# Refining a nanobody against a bacterial sugar transferase

The target is the bacterial enzyme undecaprenyl-phosphate 4-deoxy-4-formamido-L-arabinose transferase.

Target sequence: MTKPKILVFIPMYNCEKQIPRVLAQIDERVAPFVAEVIVVNNRSTDNSEQTVKDLFAAGKLPVKGTLLRNDQNYNLGGSHKVAFDYAIKNGFDYVIVLHGDDQADIHDLLPYLQDKTYEKYDCLLGSRFMKGSRLKGYSALRTLGNLVYNVLFSAATRRRVKDLGSGLNMYNTAMLQSRFYVNFSDRLTFNYFMIFANAYYGFQAKFFPISWREEDQVSNVKLFSQARDMLLMVVRFVLRPKTFINADHRLDKDFAYTSTIVATTT

Starting nanobody: EVQLVESGGGLVQTGGSLRLSCTASGSISSFAPLGWYRQVPGTQYELVAGINTDGITNYEDSVKGRFTISRDNAKNTLYLQMNSLKPEDTGMYYCAGLGPRRGKPSWGQGTQVTVSS

Structure prediction before any mutation:
Amino acid sequence: MTKPKILVFIPMYNCEKQIPRVLAQIDERVAPFVAEVIVVNNRSTDNSEQTVKDLFAAGKLPVKGTLLRNDQNYNLGGSHKVAFDYAIKNGFDYVIVLHGDDQADIHDLLPYLQDKTYEKYDCLLGSRFMKGSRLKGYSALRTLGNLVYNVLFSAATRRRVKDLGSGLNMYNTAMLQSRFYVNFSDRLTFNYFMIFANAYYGFQAKFFPISWREEDQVSNVKLFSQARDMLLMVVRFVLRPKTFINADHRLDKDFAYTSTIVATTT
Amino acid sequence: EVQLVESGGGLVQTGGSLRLSCTASGSISSFAPLGWYRQVPGTQYELVAGINTDGITNYEDSVKGRFTISRDNAKNTLYLQMNSLKPEDTGMYYCAGLGPRRGKPSWGQGTQVTVSS
């Protein structure tokens, strides 16, 4: 039995102040499980990229690190596609998604790394809304809205869905090999498509409780439009699941999802 | 249970062409994504070319412009046209597809492609 190769993928966009704290999460407790960290810079306009370069040069990351720059702004979902392709092509067994905004804590995944729970599932999905979860700075309205949509998605998928898209998830790369996700939304809604895909294709998913810190507030106008869009997606999935899953939801049909290596830690 | 059977492999010289076929025992339209994979010795299978039901294709970088994936739903057949073949294209080629509620891809048995210099 060889030790599994686990990749940590950190999507980064304009998070120069947060990214040092996120990279510091890869500490002596986490590092033994991690073969490589990739930071995917989605065309940041602040000092995010230079901050990562400096941290790599200073030897602050205890594992191999690679800094990628997307060749275009592919949004958050598109950055997932870049990282998933990297994980498959470089022979990783698993990929952990840890957002660069420091809202999630990778240490919440430690129990499952230690007991190898990830071997029993296609993916482990972080949940802000289950027993053991801890929320900081999350409004009651947003919490209720998420719980309502968790019920709605659970009914639509006939599965227990406990979060529609947190910033801490772990995927088996064998699940990703077919590239079923390439036609999914490039936006933040990418994670909703992964939830629908789990149900449609029959992937085995487990939710686990996470700690979450909310630093930004979404306006009520954006909240209502998001809720409408989510309801429309649910309706389309229920009525025509095969058509919905297979349709082209990309922002740009010419997106190549390519990146350039900018720096490494050696 | 839908079975996938590959054919069309063989020995070919550098610069030559082959056309691989993958025939399904049932409806190939139930598989999306559907693709051709090759096994690199000592590693996992790598996707060479994939196609979904909307005709969206994706290719490995080393085969872009040389290989073309297509499918004929009426014949339940997936094709891979391989042009300008190179010795590094040598390998076992597999047809695979991901269907509803299967939890994992369905794989064919493979067809050998050998490119001599």

The site combines helix residues, including the target's Y200, Y201, K242 and N246, with loop residues such as S178, R179, F180, F203 and D248. Numbering is sequential along each chain and follows no antibody scheme.

Every structure here, and every verdict on whether binding rises, falls or holds, is computed rather than measured. Each variant is built from the best design so far, the incumbent, and compared with it. Replacements are always in the binder.

## 1. A32P and P33G

In CDR1, A32 hydrogen-bonds through its backbone to the target's Y201, while P33 rests against S178 and F180. Should A32P and P33G be adopted, the target is predicted to be held far more weakly.

No reliable pose emerges, and the pair is dropped. Proline lacks a backbone NH and glycine offers no side chain for packing, so either could be responsible.

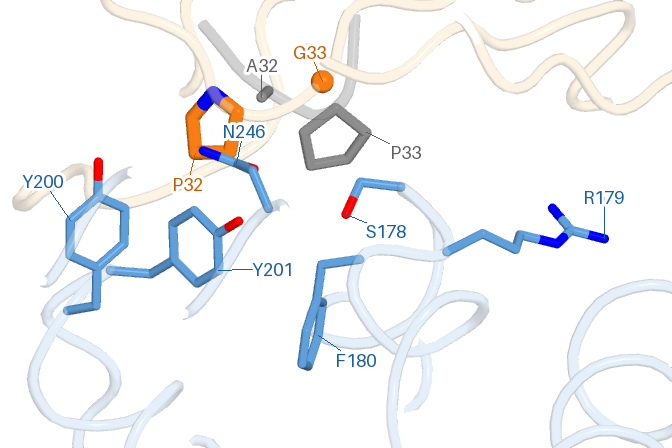
A32P and P33G overlaid on the earlier pose near the target's S178, F180 and Y201, with old side chains gray, new ones orange and target residues blue. Each close-up shows one of several predicted models, with close polar atoms joined by dashes; some don't hold up in repeat predictions, and the text doesn't count them.

## 2. L98F and R101K

Two replacements are made in CDR3: L98F and R101K. L98 nestles against the target's S178, F180, Y201 and F203, and R101 pairs backbone to backbone with Y200. The predicted outcome for binding is a steep decline.

The variant cannot be placed with confidence and is set aside. A phenyl ring may crowd leucine's space, but this pair cannot separate the two effects.

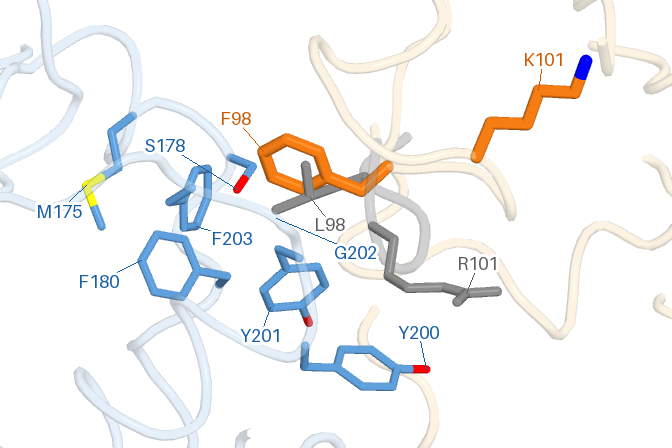
L98F and R101K overlaid on the earlier pose, beside the target's F180, Y200, Y201 and F203.

## 3. S29T and D54N

S29 in CDR1 makes a backbone hydrogen bond to the target's K242, and D54 in CDR2 only grazes N246, A247 and D248. Together, S29T and D54N make for a better predicted binder, which becomes the incumbent.

T29 keeps the K242 bond, N54 bonds to the backbone of N246, and the binder's T53 now packs there too. Asparagine adds a hydrogen-bond donor and removes a negative charge near the target's D248. That is a plausible benefit, although neither replacement is tested alone.

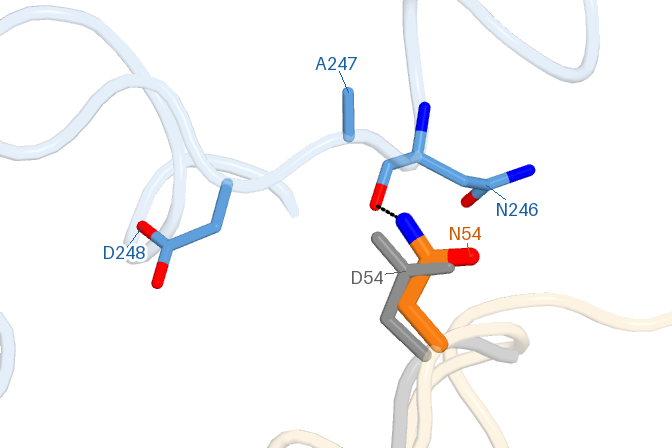
D54N beside the target's N246, A247 and D248.

## 4. P33S and R101M

P33 lies against the target's S178, F180 and Y201, while R101 makes its backbone bond to Y200. With P33S and R101M, the target is expected to be held much more weakly.

The model finds no dependable pose, and the incumbent stays. Losing proline's rigid, nonpolar ring is a suspect, though methionine's share is unknown.

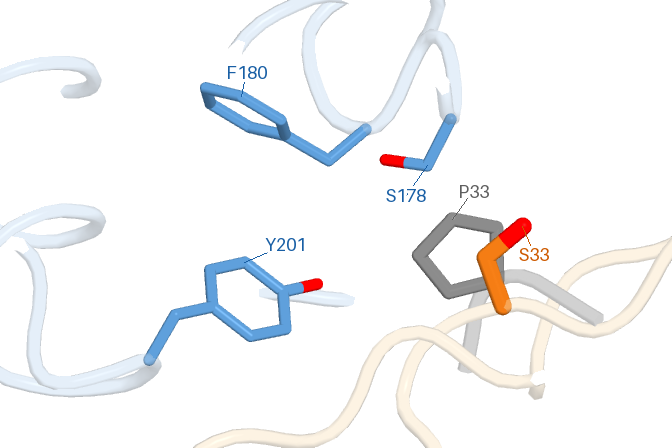
P33S overlaid on the earlier pose, near the target's S178, F180 and Y201.

## 5. L98S

The next replacement is L98S, at the leucine touching the target's F180, Y201 and F203. The computed outcome is a decline in binding, so leucine stays.

The binder adopts a different pose, with S98 bonded to the backbone of Y201. A small polar side chain probably cannot replace the hydrophobic contact with three aromatic rings.

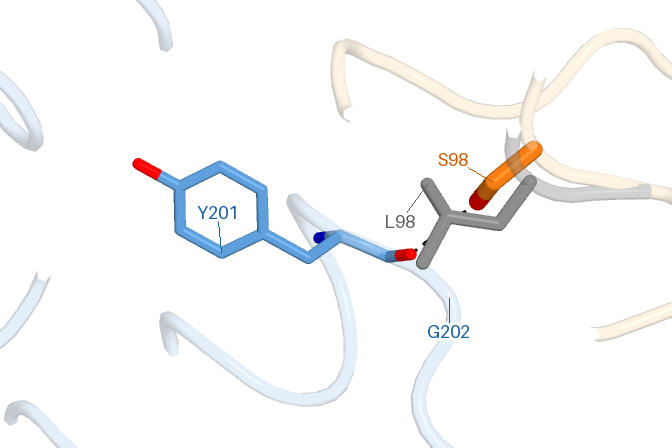
L98S near the target's Y201 and G202, with the old binder overlaid on the new pose.

## 6. A32L

A32 provides a backbone hydrogen bond to the target's Y201. Against this target, A32L makes for a far worse predicted binder and is discarded.

L32 loses the bond and scarcely reaches Y201. The larger side chain likely keeps the loop's backbone from approaching closely.

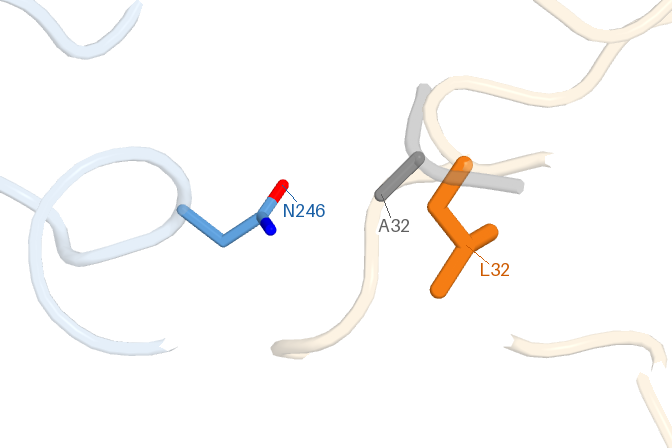
A32L beside the target's N246.

## 7. P100K

P100 in CDR3 leans on the target's Y200. Should P100K be adopted, the modelled hold on the target is about equally tight, so the incumbent stands.

K100 also packs on Y200, although the binder's T53 loses its contact with N246. Lysine's long carbon chain can apparently stand in for the proline ring.

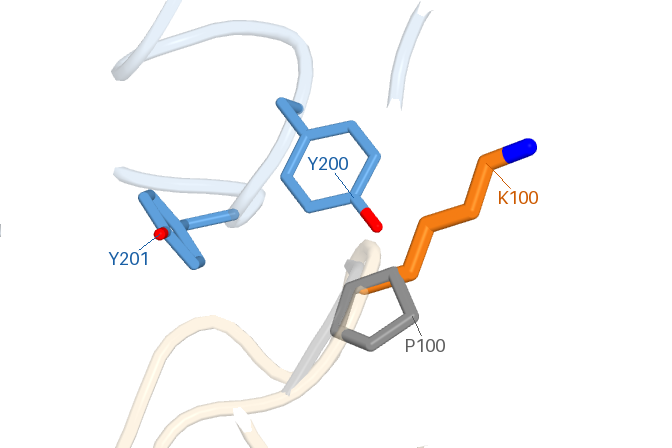
P100K beside the target's Y200 and Y201.

## 8. G103N

G103N adds a side chain to a CDR3 residue that pairs backbone to backbone with the target's Y201. The predicted result is weaker binding, and glycine is retained.

N103 keeps the bond and adds packing on G202 and F203, so the contacts do not explain the decline. The loop may need a backbone shape that glycine adopts more easily.

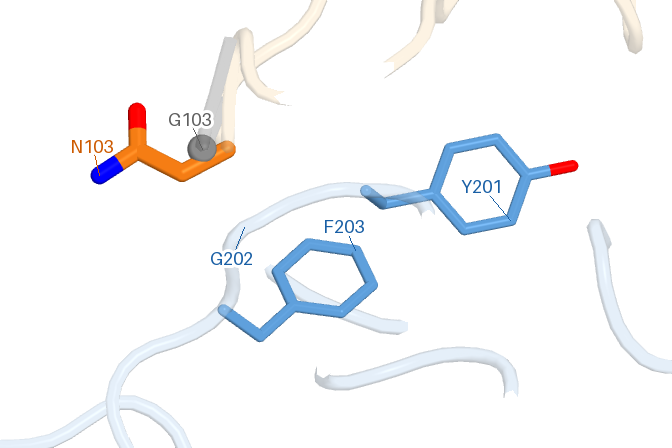
G103N beside the target's Y201, G202 and F203.

## 9. A32I and P100A

A32 bonds to the target's Y201, and P100 packs against Y200. Combining A32I with P100A makes for a much poorer binder in the prediction, and neither is kept.

The pose changes, and neither new residue holds a steady contact. Bulk at position 32 is a likely cause, given A32L, but alanine's smaller surface at 100 may contribute.

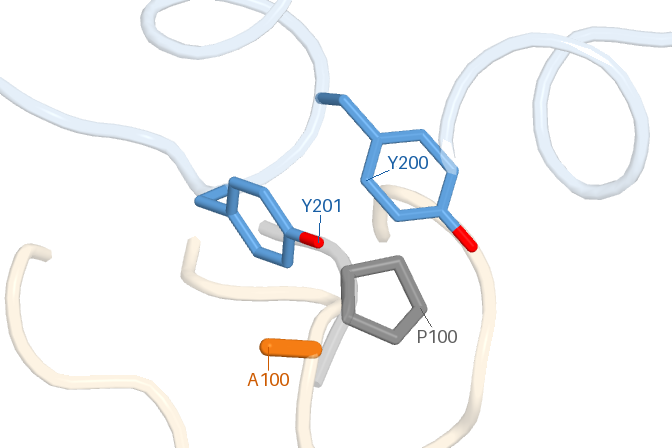
P100A near the target's Y200 and Y201.

## 10. R101K

R101 meets the target's Y200 through its backbone. With R101K alone, the target is predicted to be held about as tightly, and the incumbent is unchanged.

K101 preserves that bond and adds one to the backbone of A199. This tolerance points toward L98F as the trouble in variant 2, although that variant had a different parent.

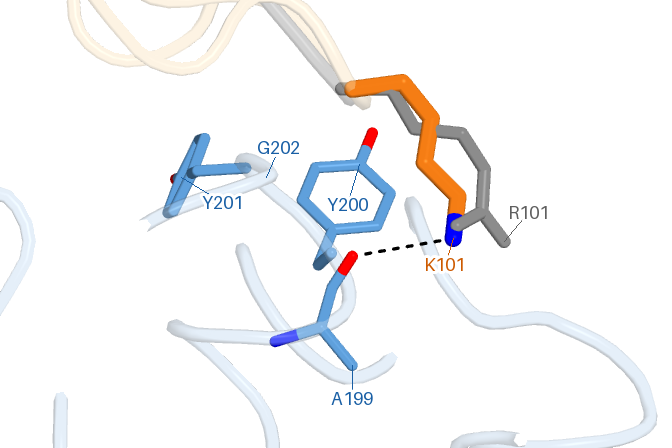
R101K beside the target's A199, Y200, Y201 and G202.

## 11. N58Y

The replacement N58Y falls in CDR2, where N58 has no lasting contact with the target. The predicted outcome is an improvement, and this variant becomes the incumbent.

Y58 hydrogen-bonds to the target's D85 and R179 and packs against R179. Tyrosine seems to span a gap that asparagine cannot, offering both a ring and a hydroxyl. Elsewhere, the binder's L47 gains contact with S178, I56 reaches N183, and N52 bonds to the backbone of N246, while T53 loses its packing there.

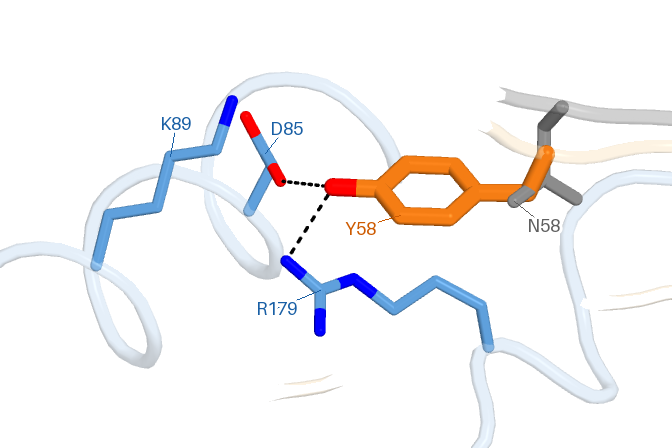
N58Y beside the target's D85, K89 and R179.

## 12. R101G

R101G removes the side chain from the residue whose backbone pairs with the target's Y200. It makes for an essentially unchanged predicted binder and is not carried forward.

G101 makes backbone bonds to both Y200 and Y201, and the binder's T53 gains a bond to N246. Position 101 appears to contribute mainly its backbone.

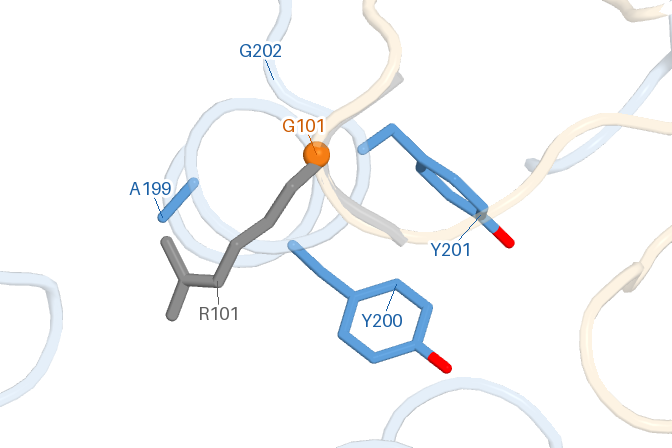
R101G beside the target's A199, Y200, Y201 and G202.

## 13. I56V and L98V

I56 in CDR2 touches the target's N183 and D248, while L98 sits against F180, Y201 and F203. Should I56V and L98V be adopted, the expected hold is far weaker, so both are dropped.

No trustworthy pose is found. Each replacement shortens a packing side chain, and either could leave a gap.

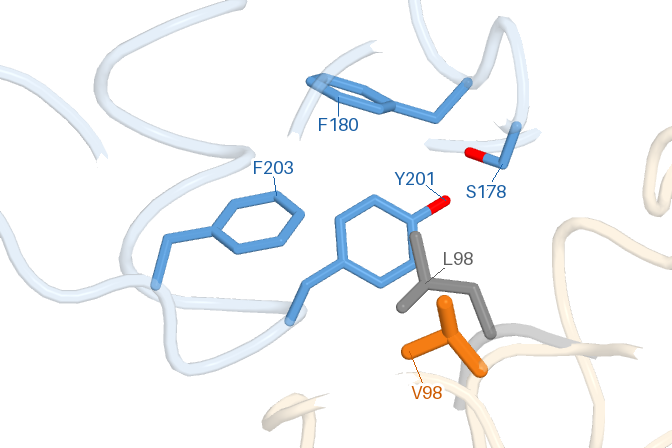
L98V overlaid on the earlier pose, among the target's S178, F180, Y201 and F203.

## 14. L98Y

L98Y places a tyrosine where leucine meets the target's F180, Y201 and F203. The computed outcome is a large decline in binding, and leucine again stays.

Y98 bonds to the backbone of A174 and packs on S178, Y201 and F203, but no longer on F180. The binder's T53 and N54 also gain bonds to N246. Since smaller and larger residues both fare poorly here, leucine's shape probably matters more than added contacts.

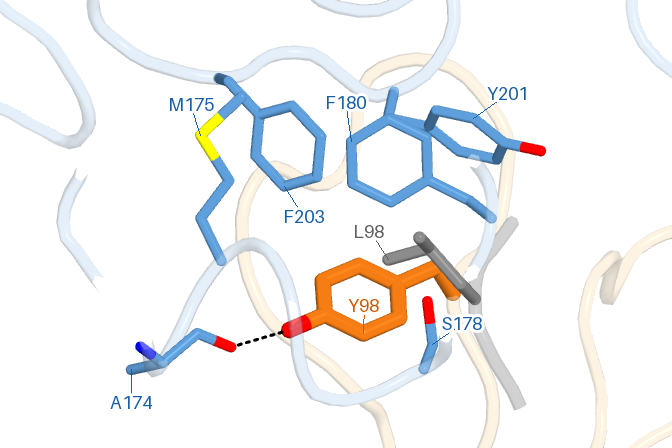
L98Y among the target's A174, S178, F180, Y201 and F203.

## 15. Y58F

Y58 packs on the target's R179 and hydrogen-bonds to it and to D85. Y58F makes for a worse predicted binder, so tyrosine remains.

F58 still packs on R179, but both hydrogen bonds vanish, as do the contacts of the binder's L47 with S178 and I56 with N183. Only the hydroxyl has been removed, which suggests it supplies part of tyrosine's advantage.

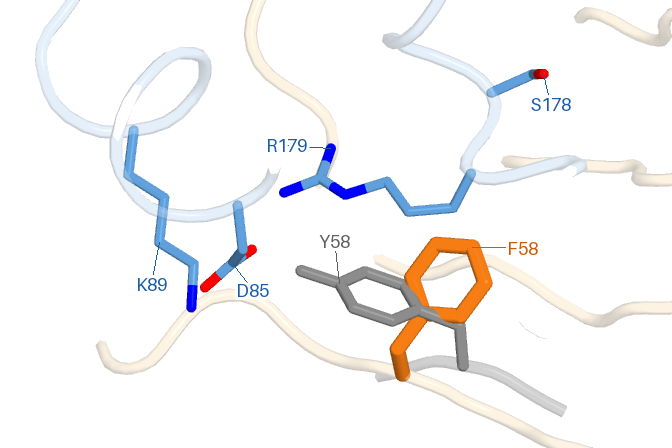
Y58F near the target's D85, K89, S178 and R179.

## 16. G99F and R101W

In CDR3, G99 brushes the target's Y200 and Y201, and R101 bonds to the backbone of Y200. With G99F and R101W, the target is predicted to be held more weakly, and the incumbent stands.

F99 hardly touches Y201, while W101 keeps the backbone bond and packs on A199 and Y200. The binder's L98 gains contact with S178, but L47 loses it, and N52 loses its bond to N246. The added bulk may shift the binder, though neither ring can be singled out.

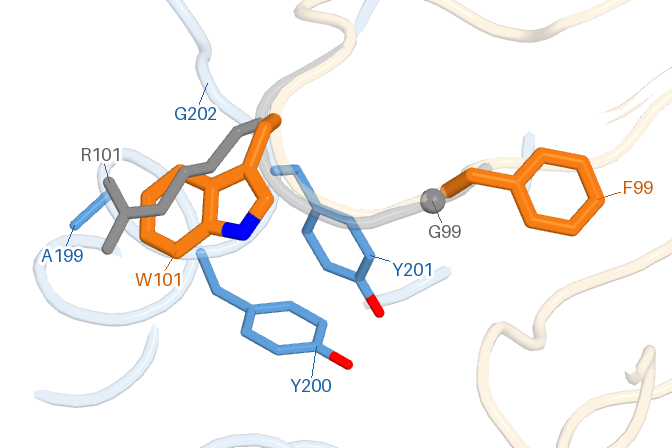
G99F and R101W beside the target's A199, Y200, Y201 and G202.

## 17. A32S

A32S adds a hydroxyl to the residue whose backbone bonds to the target's Y201. The predicted outcome for binding is an improvement, making this variant the incumbent.

S32 keeps that bond and adds one to N246. The binder's T53 also bonds to N246, and L98 packs on S178. Serine seems small enough to fit where leucine does not, while offering the target's asparagine a polar partner.

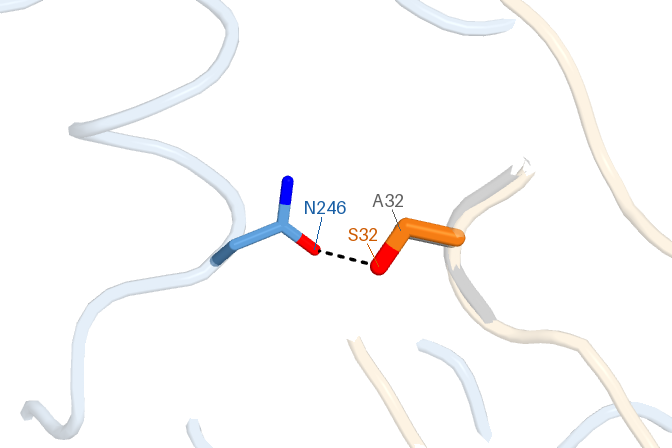
A32S beside the target's N246.

## The resulting design

The best design carries S29T, A32S, D54N and N58Y. It is predicted to bind far better than the starting nanobody, with a confidently modelled interface.

Its sequence: EVQLVESGGGLVQTGGSLRLSCTASGSITSFSPLGWYRQVPGTQYELVAGINTNGITYYEDSVKGRFTISRDNAKNTLYLQMNSLKPEDTGMYYCAGLGPRRGKPSWGQGTQVTVSS

In this model, Y58 keeps its bond to the target's R179 but not to D85, and N54 packs against N246. The binder's framework residue D61 forms a salt bridge with the target's K89.

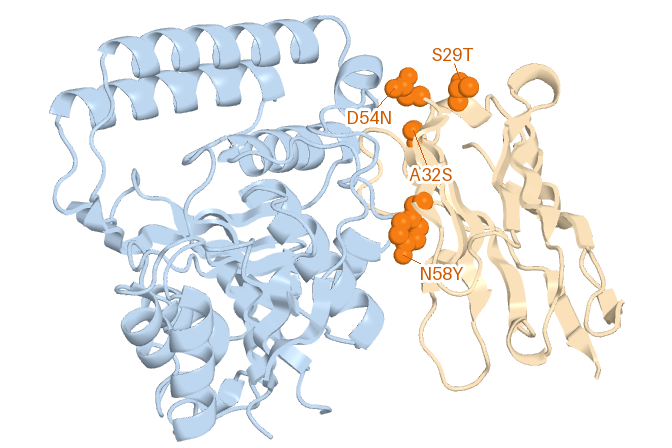
The whole final complex, with the target pale blue, the binder pale orange and side chains that differ from the start as orange spheres.

## What this target wants

The predictions favor leucine at binder position 98, against the target's F180, Y201 and F203, with proline at 33 packing nearby. Binder residues 101 to 103 pair with the backbone of the target's Y200 and Y201. Position 101 tolerates lysine or glycine and 100 tolerates lysine, whereas 103 prefers glycine to asparagine.

Around the target's N246, the predictions favor small polar side chains: the binder's S32, N52, T53 and N54. Tyrosine at binder position 58 suits the target's R179, supplying both packing and a hydrogen bond. The binder's T29, L47 and I56 support the interface at K242, S178 and R179, and N183 and D248, respectively.

The predictions argue against bulk at 32, resizing the leucine at 98 and removing the hydroxyl at 58. Replacing P33 or adding rings at 99 and 101 also looks risky, though that evidence comes only from paired replacements.